# An antibody Fv against an Anaerostipes HPr domain-containing protein

A tyrosine stands out from a glutamate-rich helix on the target, an HPr domain-containing protein from Anaerostipes. This review compares variants of an antibody Fv modelled against that helix and its flanking loops. All structures and outcomes come from computation, and none was measured in an experiment.

Target sequence: MCEVQLMLNSIKKVNDFINIIKEYDGDFYIISGSYLLDAASVMDLFSLNLNEPILLAFQIPEQRYEILERLEPFLFSPS

Starting design: VH: EVQLVQSGAEVKKPGSSVKVSCKASGGTFTDYDISWVRQAPGQGLEWMGVIDPEDGKTNYAQKFQGRVTITADESTSTAYMELSSLRSEDTAVYYCARFDKDTYELDYWGQGTLVTVSS VL: NFMLTQPHSVSESPGKTVTISCTRSSGNITVGGIQWYQQRPGSAPTTVIYEDTKRPSGVPDRFSGSIDSSSNSASLTISGLKTEDEADYYCQSVRARVKALVFGGGTKLTVL

Backbone model:
């Protein structure tokens, strides 16, 4: 399971993010407390406080680093 | 057990070509890519290129583009690296290594092939 | 399009701890994964750390890997140094979409 923190703090970022992950055959989740949300669901994403980092989880064989490379614009970088 | 066995050492003249073989055993040849890495005496590791044996698709480091050709023969589980227009600075140990598509690690390495380019 | 920079050499006494750094010049170090290889004279490299922090079977737990996002760097730490640890160490990352590997310049570890 690959887990990474994202900052999706604009409508454009949300749409761009969803468009990227929809290209892949697999499940993407947002971990929120004890809940797993569908990361490809616009409704689920907008139910979160998107001014804070969110935790993305996915497991897609052989494509982990390709996906991470494409998600680089959305990575939360605390520094 | 996974094993990569390379062809023997070669001595070449400037301007010629060399072709190094890398025979894989112990595993499914097409499940892994084969990467080639060289090391000049006293120097570091230098990536040359990679081949996916399933479809023959390659990618080469820009430094070697136009001089290197990597091929694979699925029927013999053997990859080949050919370097043309050899110069003295191409003197190095040439390694093949198995590229793990999930971890992006070179998890098994051949024993290395010394290629010496001298006049 | 990026480089990985390592110190040329490090040295330390048996029983002590050494850390070898690997700094990525551009782009986020967390997106490419980091492997560490040990190479003894006359031998092919062998993996001591893969996927940033994981040890292959047979590698002692005194070898550890870490990532520091704030400095855009990875580190290999070897505790309880033994004379057999004297070797060259390379970090490696990847430009994943093209499967292009990038090696650090290598670090010679001397155990005095």
């Amino acid at each position: 399971m690959c887990e990474v923190q994202l900052m999706l703090n604009s409508i454009k970022k949300v749409n761009d993010f969803i468009n990227i992950i929809k290209e892949y055959d697999g499940d993407f989740y947002i971990i929120s407390g004890s809940y797993l949300l569908d990361a490809a669901s616009v409704m689920d994403l907008f139910s979160l406080n998107l001014n804070e980092p969110i935790l993305l989880a996915f497991q897609i064989p052989e494509q982990r680093y390709e996906i991470l490379e494409r998600l680089e614009p959305f990575l939360f970088s605390p520094s | 057990e996974v094993q990569l066995v390379q062809s023997g050492a070669e001595v070449k003249k400037p301007g010629s070509s060399v072709k190094v073989s890398c025979k894989a055993s112990g595993g499914t040849f097409t499940d892994y890519d084969i990467s080639w890495v060289r090391q000049a005496p006293g120097q570091g590791l230098e990536w040359m290129g990679v081949i996916d044996p399933e479809d023959g698709k390659t990618n080469y480091a820009q430094k070697f583009q136009g001089r290197v050709t990597i091929t694979a023969d699925e029927s013999t589980s053997t990859a080949y690296m050919e370097l043309s227009s050899l110069r003295s600075e191409d003197t190095a140990v040439y390694y093949c290594a198995r590229f793990d598509k999930d971890t992006y690690e070179l998890d098994y390495w051949g024993q290395g092939t010394l290629v010496t380019v001298s006049s | 399009n990026f480089m990985l920079t390592q110190p040329h050499s490090v040295s330390e006494s048996p029983g002590k701890t050494v850390t070898i750094s690997c700094t990525r010049s551009s782009g986020n170090i967390t997106v490419g994964g980091i492997q560490w290889y040990q190479q003894r004279p006359g031998s092919a490299p062998t993996t001591v750390i893969y996927e940033d922090t994981k040890r292959p079977s047979g590698v002692p737990d005194r070898f550890s890997g870490s990532i520091d996002s704030s400095s855009n760097s990875a580190s290999l730490t070897i505790s309880g140094l033994k004379t057999e640890d004297e070797a060259d160490y390379y970090c490696q990352s990847v430009r994943a979409r093209v499967k292009a590997l990038v090696f650090g310049g290598g670090t010679k570890l001397t155990v005095l």

Numbering is sequential along each chain. The prefixes H: and L: mark the binder's heavy and light chains, and residues without a prefix belong to the target.

In the starting design, the tyrosine, Tyr65, lies against H:Tyr104 and L:Ala96. H:Lys101 and H:Asp102 meet Glu62 in the preceding loop, and L:Glu51 forms a salt bridge with Arg64. CDR-L1 covers Leu68, Glu69, Glu72 and Leu75, while L:Arg97 reaches Glu66, Glu69 and Arg70.

## Contacts with the glutamates

L:Gly27→Phe is predicted to be damaging. The glycine, in CDR-L1, only grazes Glu72, and with phenylalanine the Fv cannot be placed reliably on the target. The loop may need glycine's small size or backbone freedom, though the contacts cannot confirm this.

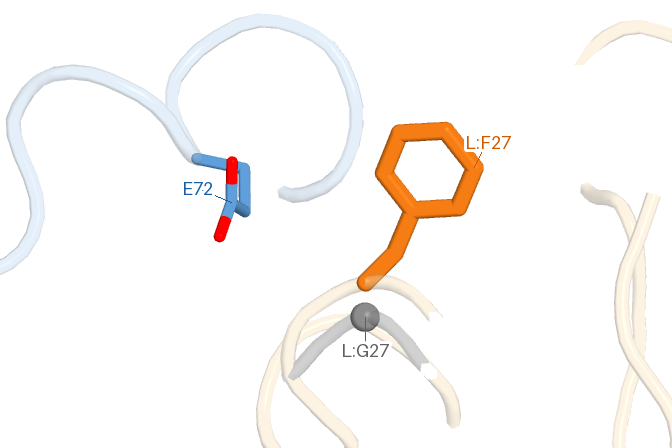
L:Gly27→Phe beside Glu72, with the old residue in gray, the new side chain in orange and the target in blue. Each close-up shows one of several predicted models, with close polar atoms joined by dashes; the description keeps to bonds found in a majority of the models.

With H:Asp102→Lys + L:Ala96→Tyr, the modelled interaction gets weaker. The CDR-H3 aspartate normally hydrogen-bonds to the backbone of Glu62, while the CDR-L3 alanine rests on Tyr65 and Glu69 and bonds to the latter through its own backbone. The variant has no dependable binding geometry. Losing a hydrogen-bond acceptor or crowding the helix with a ring could each be responsible.

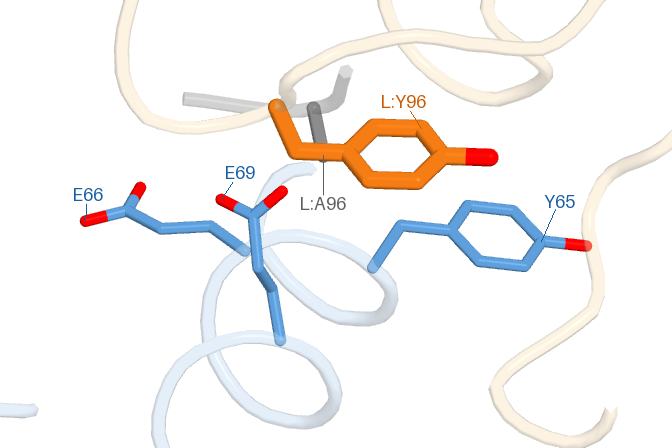
L:Ala96→Tyr with target residues Tyr65, Glu66 and Glu69.

At the same positions, H:Asp102→Glu + L:Ala96→Val is predicted to be severely damaging. Again the complex is too uncertain to read. Both mutations are conservative, which suggests that at least one position has little room for extra length or branching. The starting design remains the best design so far.

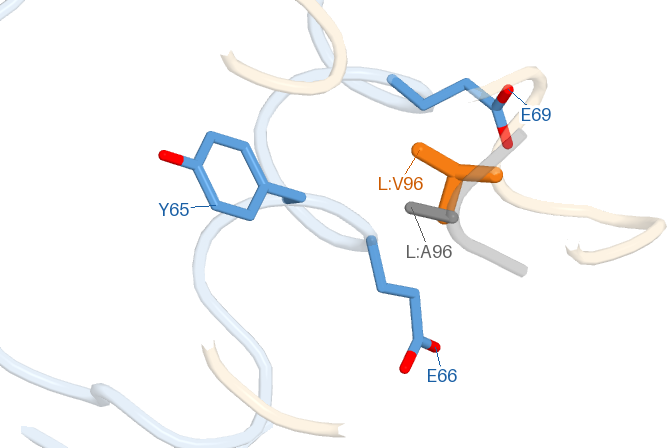
L:Ala96→Val next to Tyr65, Glu66 and Glu69 of the target.

## The light-chain loops along the helix

L:Gly33→Pro + L:Asp52→Phe makes the modelled interaction stronger. In CDR-L1, proline settles against Tyr65, which glycine hardly reaches. Neither aspartate nor phenylalanine at L:52, in CDR-L2, keeps a consistent target contact. Elsewhere, L:Glu51 gains a hydrogen bond to Tyr65, and L:Arg97 trades its salt bridge with Glu69 for packing.

Proline offers a compact nonpolar surface to the aromatic ring and may also stiffen the loop, but its share of the gain is not isolated. Both mutations are carried forward.

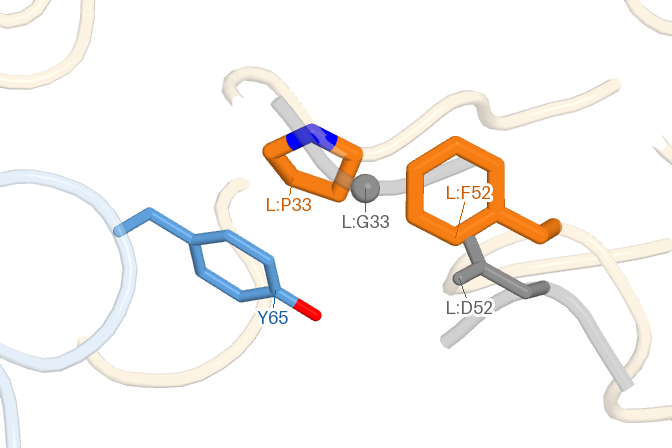
L:Gly33→Pro + L:Asp52→Phe with the target's Tyr65.

The variant L:Gly27→Glu + L:Arg97→Glu weakens the modelled interaction and is set aside. L:Glu27 now lies against Glu72. L:Glu97 keeps the backbone hydrogen bond to Glu69, but loses arginine's packing with Glu69 and Arg70 and brings a negative charge close to Glu66 and Glu69. Repulsion from the acidic helix is a plausible cause, although either mutation could contribute.

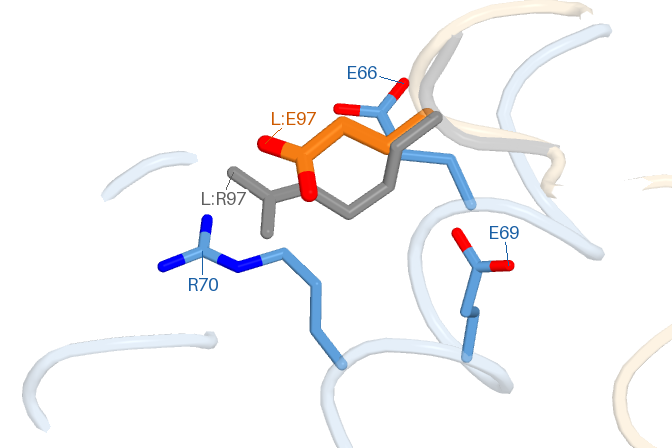
L:Arg97→Glu among target residues Glu66, Glu69 and Arg70.

L:Thr30→Ile is predicted to be advantageous. This CDR-L1 threonine only skims Leu68 and Leu75, whereas isoleucine rests against Leu75, just beyond the helix. Isoleucine keeps threonine's branched shape but replaces the hydroxyl with a longer hydrocarbon arm, which probably suits the leucine better. The mutation joins the best design so far.

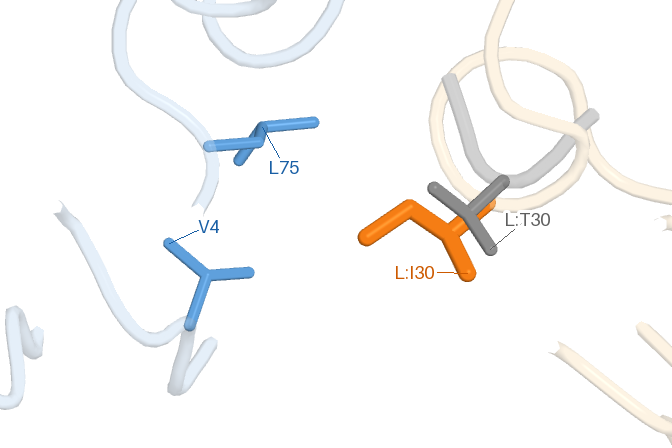
L:Thr30→Ile with Val4 and Leu75 of the target.

For L:Pro33→Trp + L:Glu51→Trp, the prediction is a much weaker interaction. The pair removes both the proline that meets Tyr65 and the CDR-L2 carboxylate that bonds to Arg64 and Tyr65. No trustworthy arrangement of the complex emerges. Crowding by the tryptophans, loss of those polar bonds, or both may explain it.

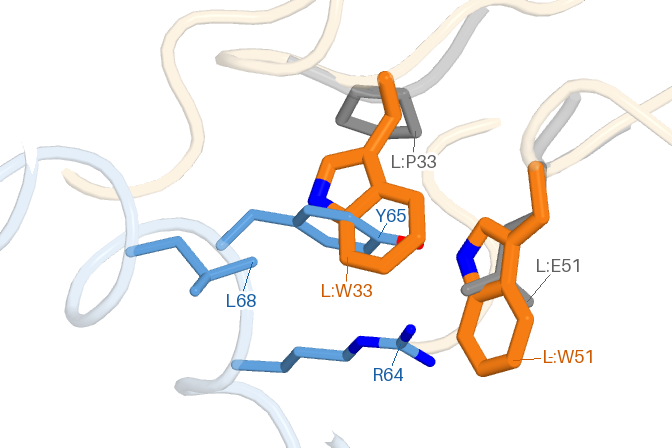
L:Pro33→Trp + L:Glu51→Trp laid onto the earlier design's pose, with Arg64, Tyr65 and Leu68.

On its own, L:Phe52→Ser is predicted to be damaging. In the best design so far, phenylalanine makes only glancing contact with Tyr65, and serine makes no lasting contact at all. The larger changes lie elsewhere: H:Lys101 comes away from Glu62, H:Asp102 loses its hydrogen bond there, and L:Glu51 stops packing against Tyr65, although L:Arg97 regains its salt bridge with Glu69. The ring may therefore help indirectly, by supporting how the loops sit on the target. Phenylalanine stays.

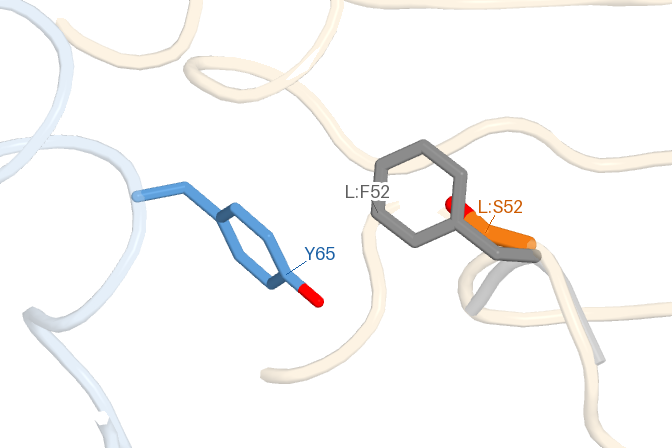
L:Phe52→Ser shown with target residue Tyr65.

## CDR-L3 beside Glu69 and Arg70

The modelled interaction gets stronger with L:Phe52→Tyr + L:Arg97→Gln. Tyrosine brushes Tyr65 as lightly as phenylalanine does. Glutamine preserves arginine's packing with Glu66, Glu69 and Arg70 and its backbone hydrogen bond, adds a side-chain hydrogen bond to Glu69, and removes a positive charge near Arg70. That chemistry looks favorable, but the gain cannot be assigned to either mutation alone. Both are kept.

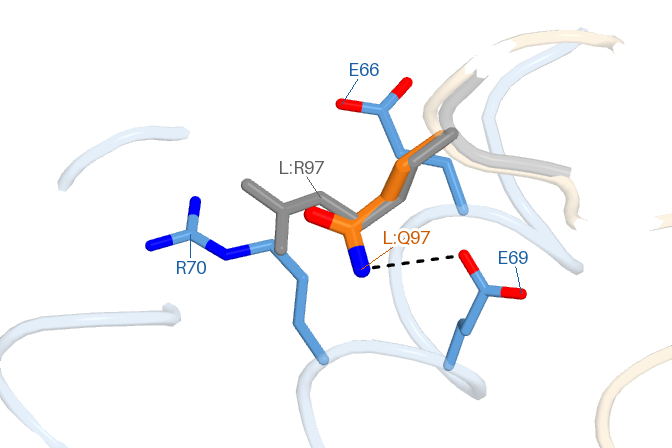
L:Arg97→Gln alongside the target's Glu66, Glu69 and Arg70.

L:Gln97→Tyr gives a weaker modelled interaction. The ring covers the same target residues and the backbone bond survives, but the side-chain hydrogen bond to Glu69 is gone. L:Tyr52 gains packing with Tyr65 and L:Ala96 with Glu66, while H:Lys101 loses its packing and H:Asp102 its hydrogen bond at Glu62. A rigid ring here may shift the Fv at the heavy chain's expense, so the variant is not retained.

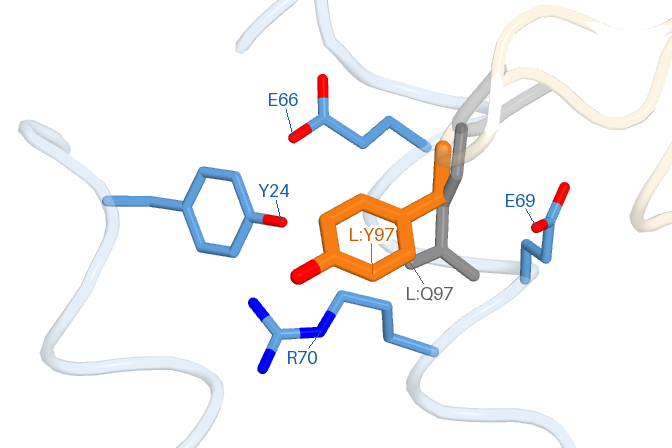
L:Gln97→Tyr with target residues Tyr24, Glu66, Glu69 and Arg70.

H:Phe99→Glu + L:Gln97→Arg is predicted to be advantageous. Position H:99, in CDR-H3, has no persistent target contact with either side chain. The restored arginine keeps the packing and backbone bond, gives up glutamine's side-chain hydrogen bond, and again sits near Arg70. Meanwhile, a close approach between the negative charges of H:Asp102 and Glu62 disappears.

The direct contacts do not explain the gain, and an effect of H:Glu99 on loop shape is only a possibility. Both mutations are carried forward, leaving open whether glutamine or arginine is preferable in itself.

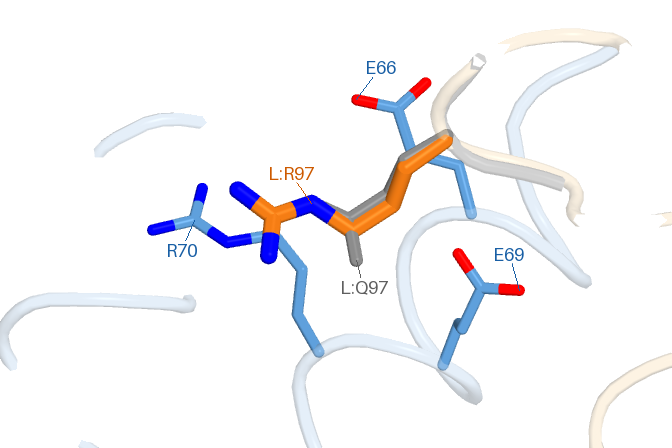
L:Gln97→Arg beside Glu66, Glu69 and Arg70 of the target.

## Around Tyr65, Glu69 and Glu72

With L:Pro33→Ile + L:Arg95→Tyr, the modelled interaction becomes far weaker. The mutations replace the proline against Tyr65 and a CDR-L3 arginine at the fringe of Glu69, and the Fv no longer docks convincingly. Isoleucine may fit poorly in the proline's place, or the lost positive charge may matter.

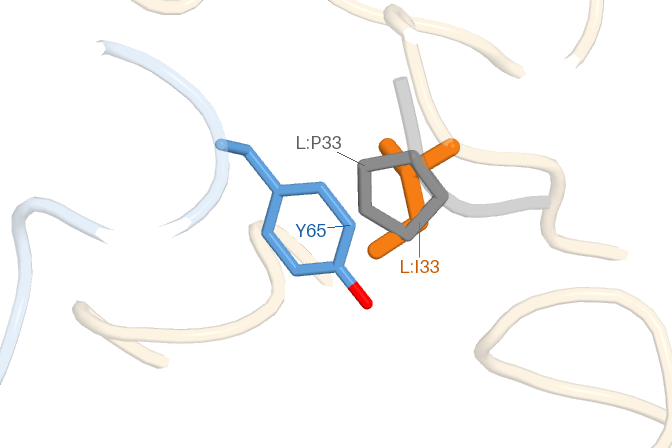
L:Pro33→Ile next to the target's Tyr65.

L:Tyr52→Phe + L:Arg95→Asp is predicted to be highly damaging. The faint contact between L:52 and Tyr65 is unchanged, but aspartate puts a negative charge near Glu69, and L:Arg97 moves off Arg70. Because phenylalanine is compatible with earlier leading designs, the charge reversal is the likelier cause, though it is not tested alone.

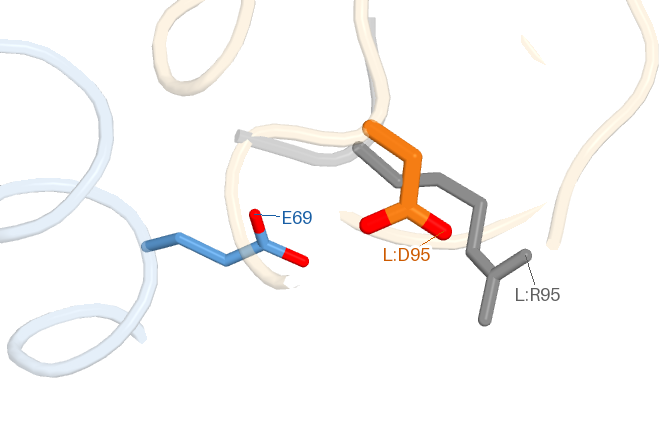
L:Arg95→Asp with target residue Glu69.

The single mutation L:Pro33→Phe greatly weakens the modelled interaction. An aromatic ring could in principle stack on Tyr65, yet replacing the proline that lies there leaves no reliable placement of the Fv. Together with the tryptophan and isoleucine variants, this suggests a tight space or a loop shape that depends on a compact residue.

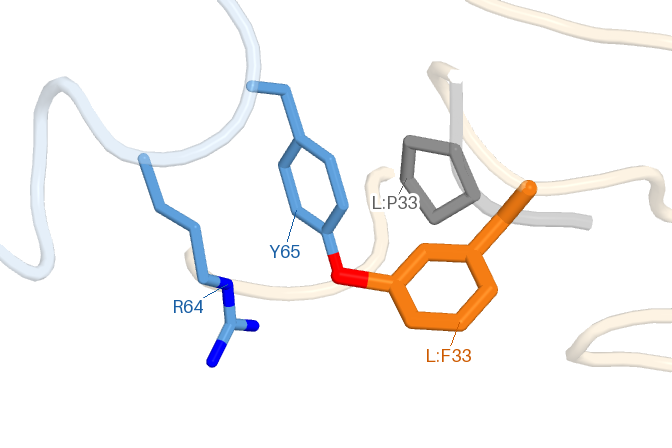
L:Pro33→Phe with Arg64 and Tyr65 of the target.

L:Val31→Asp is predicted to be very damaging. The CDR-L1 valine nestles among Leu68, Glu69 and Glu72, whereas aspartate loses Leu68 and places its charge next to Glu72. L:Asn28 also loses its backbone hydrogen bond and packing with Glu72, and L:Glu51 its packing with Tyr65. Lost nonpolar contact and added repulsion probably combine to unsettle the loop.

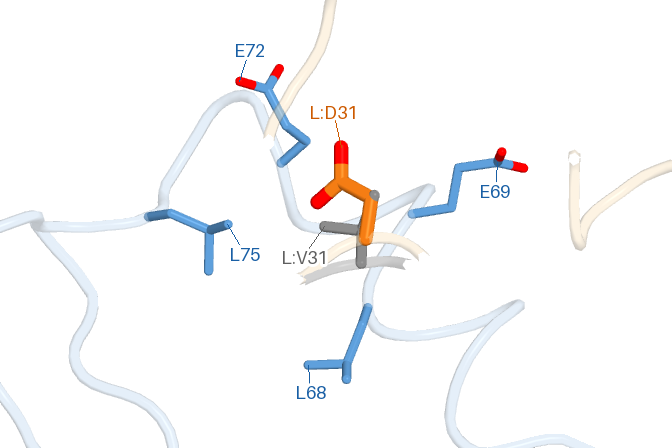
L:Val31→Asp among target residues Leu68, Glu69, Glu72 and Leu75.

## The interface as a whole

The best design overall differs from the start by H:Phe99→Glu + L:Thr30→Ile + L:Gly33→Pro + L:Asp52→Tyr. Its modelled interaction is far stronger than that of the starting design, and its interface is predicted with confidence.

Final design: VH: EVQLVQSGAEVKKPGSSVKVSCKASGGTFTDYDISWVRQAPGQGLEWMGVIDPEDGKTNYAQKFQGRVTITADESTSTAYMELSSLRSEDTAVYYCAREDKDTYELDYWGQGTLVTVSS VL: NFMLTQPHSVSESPGKTVTISCTRSSGNIIVGPIQWYQQRPGSAPTTVIYEYTKRPSGVPDRFSGSIDSSSNSASLTISGLKTEDEADYYCQSVRARVKALVFGGGTKLTVL

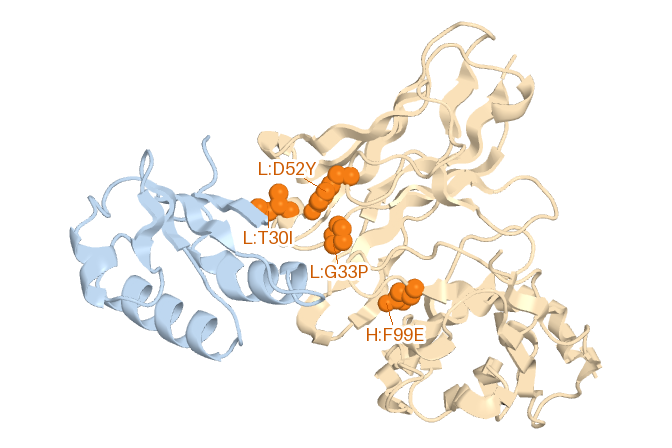
The final complex, with the target in pale blue, the binder in pale orange and side chains that differ from the start as orange spheres.

Around Tyr65, the predictions favor a close fit: compact proline at L:33, and a glutamate at L:51 that bonds to both Tyr65 and Arg64. An aromatic ring at L:52 appears to support this arrangement despite little direct contact. H:Tyr104 also lines the site, but is never varied. The small L:Ala96 and the short hydrogen-bond acceptor H:Asp102, which holds Glu62 alongside H:Lys101, look worth keeping, although they, like L:Glu51, are changed only in paired mutations.

Further along, the predictions favor branched nonpolar side chains, with L:Val31 against Leu68 and L:Ile30 against Leu75, beside the backbone bond from L:Asn28 to Glu72. At L:97 they favor a long, flexible polar residue, arginine or glutamine, lying across Glu66, Glu69 and Arg70. They disfavor bulky rings at L:27, L:33 and L:97, and new negative charges facing the helix glutamates, most clearly at L:31 and probably also at L:95 and L:97.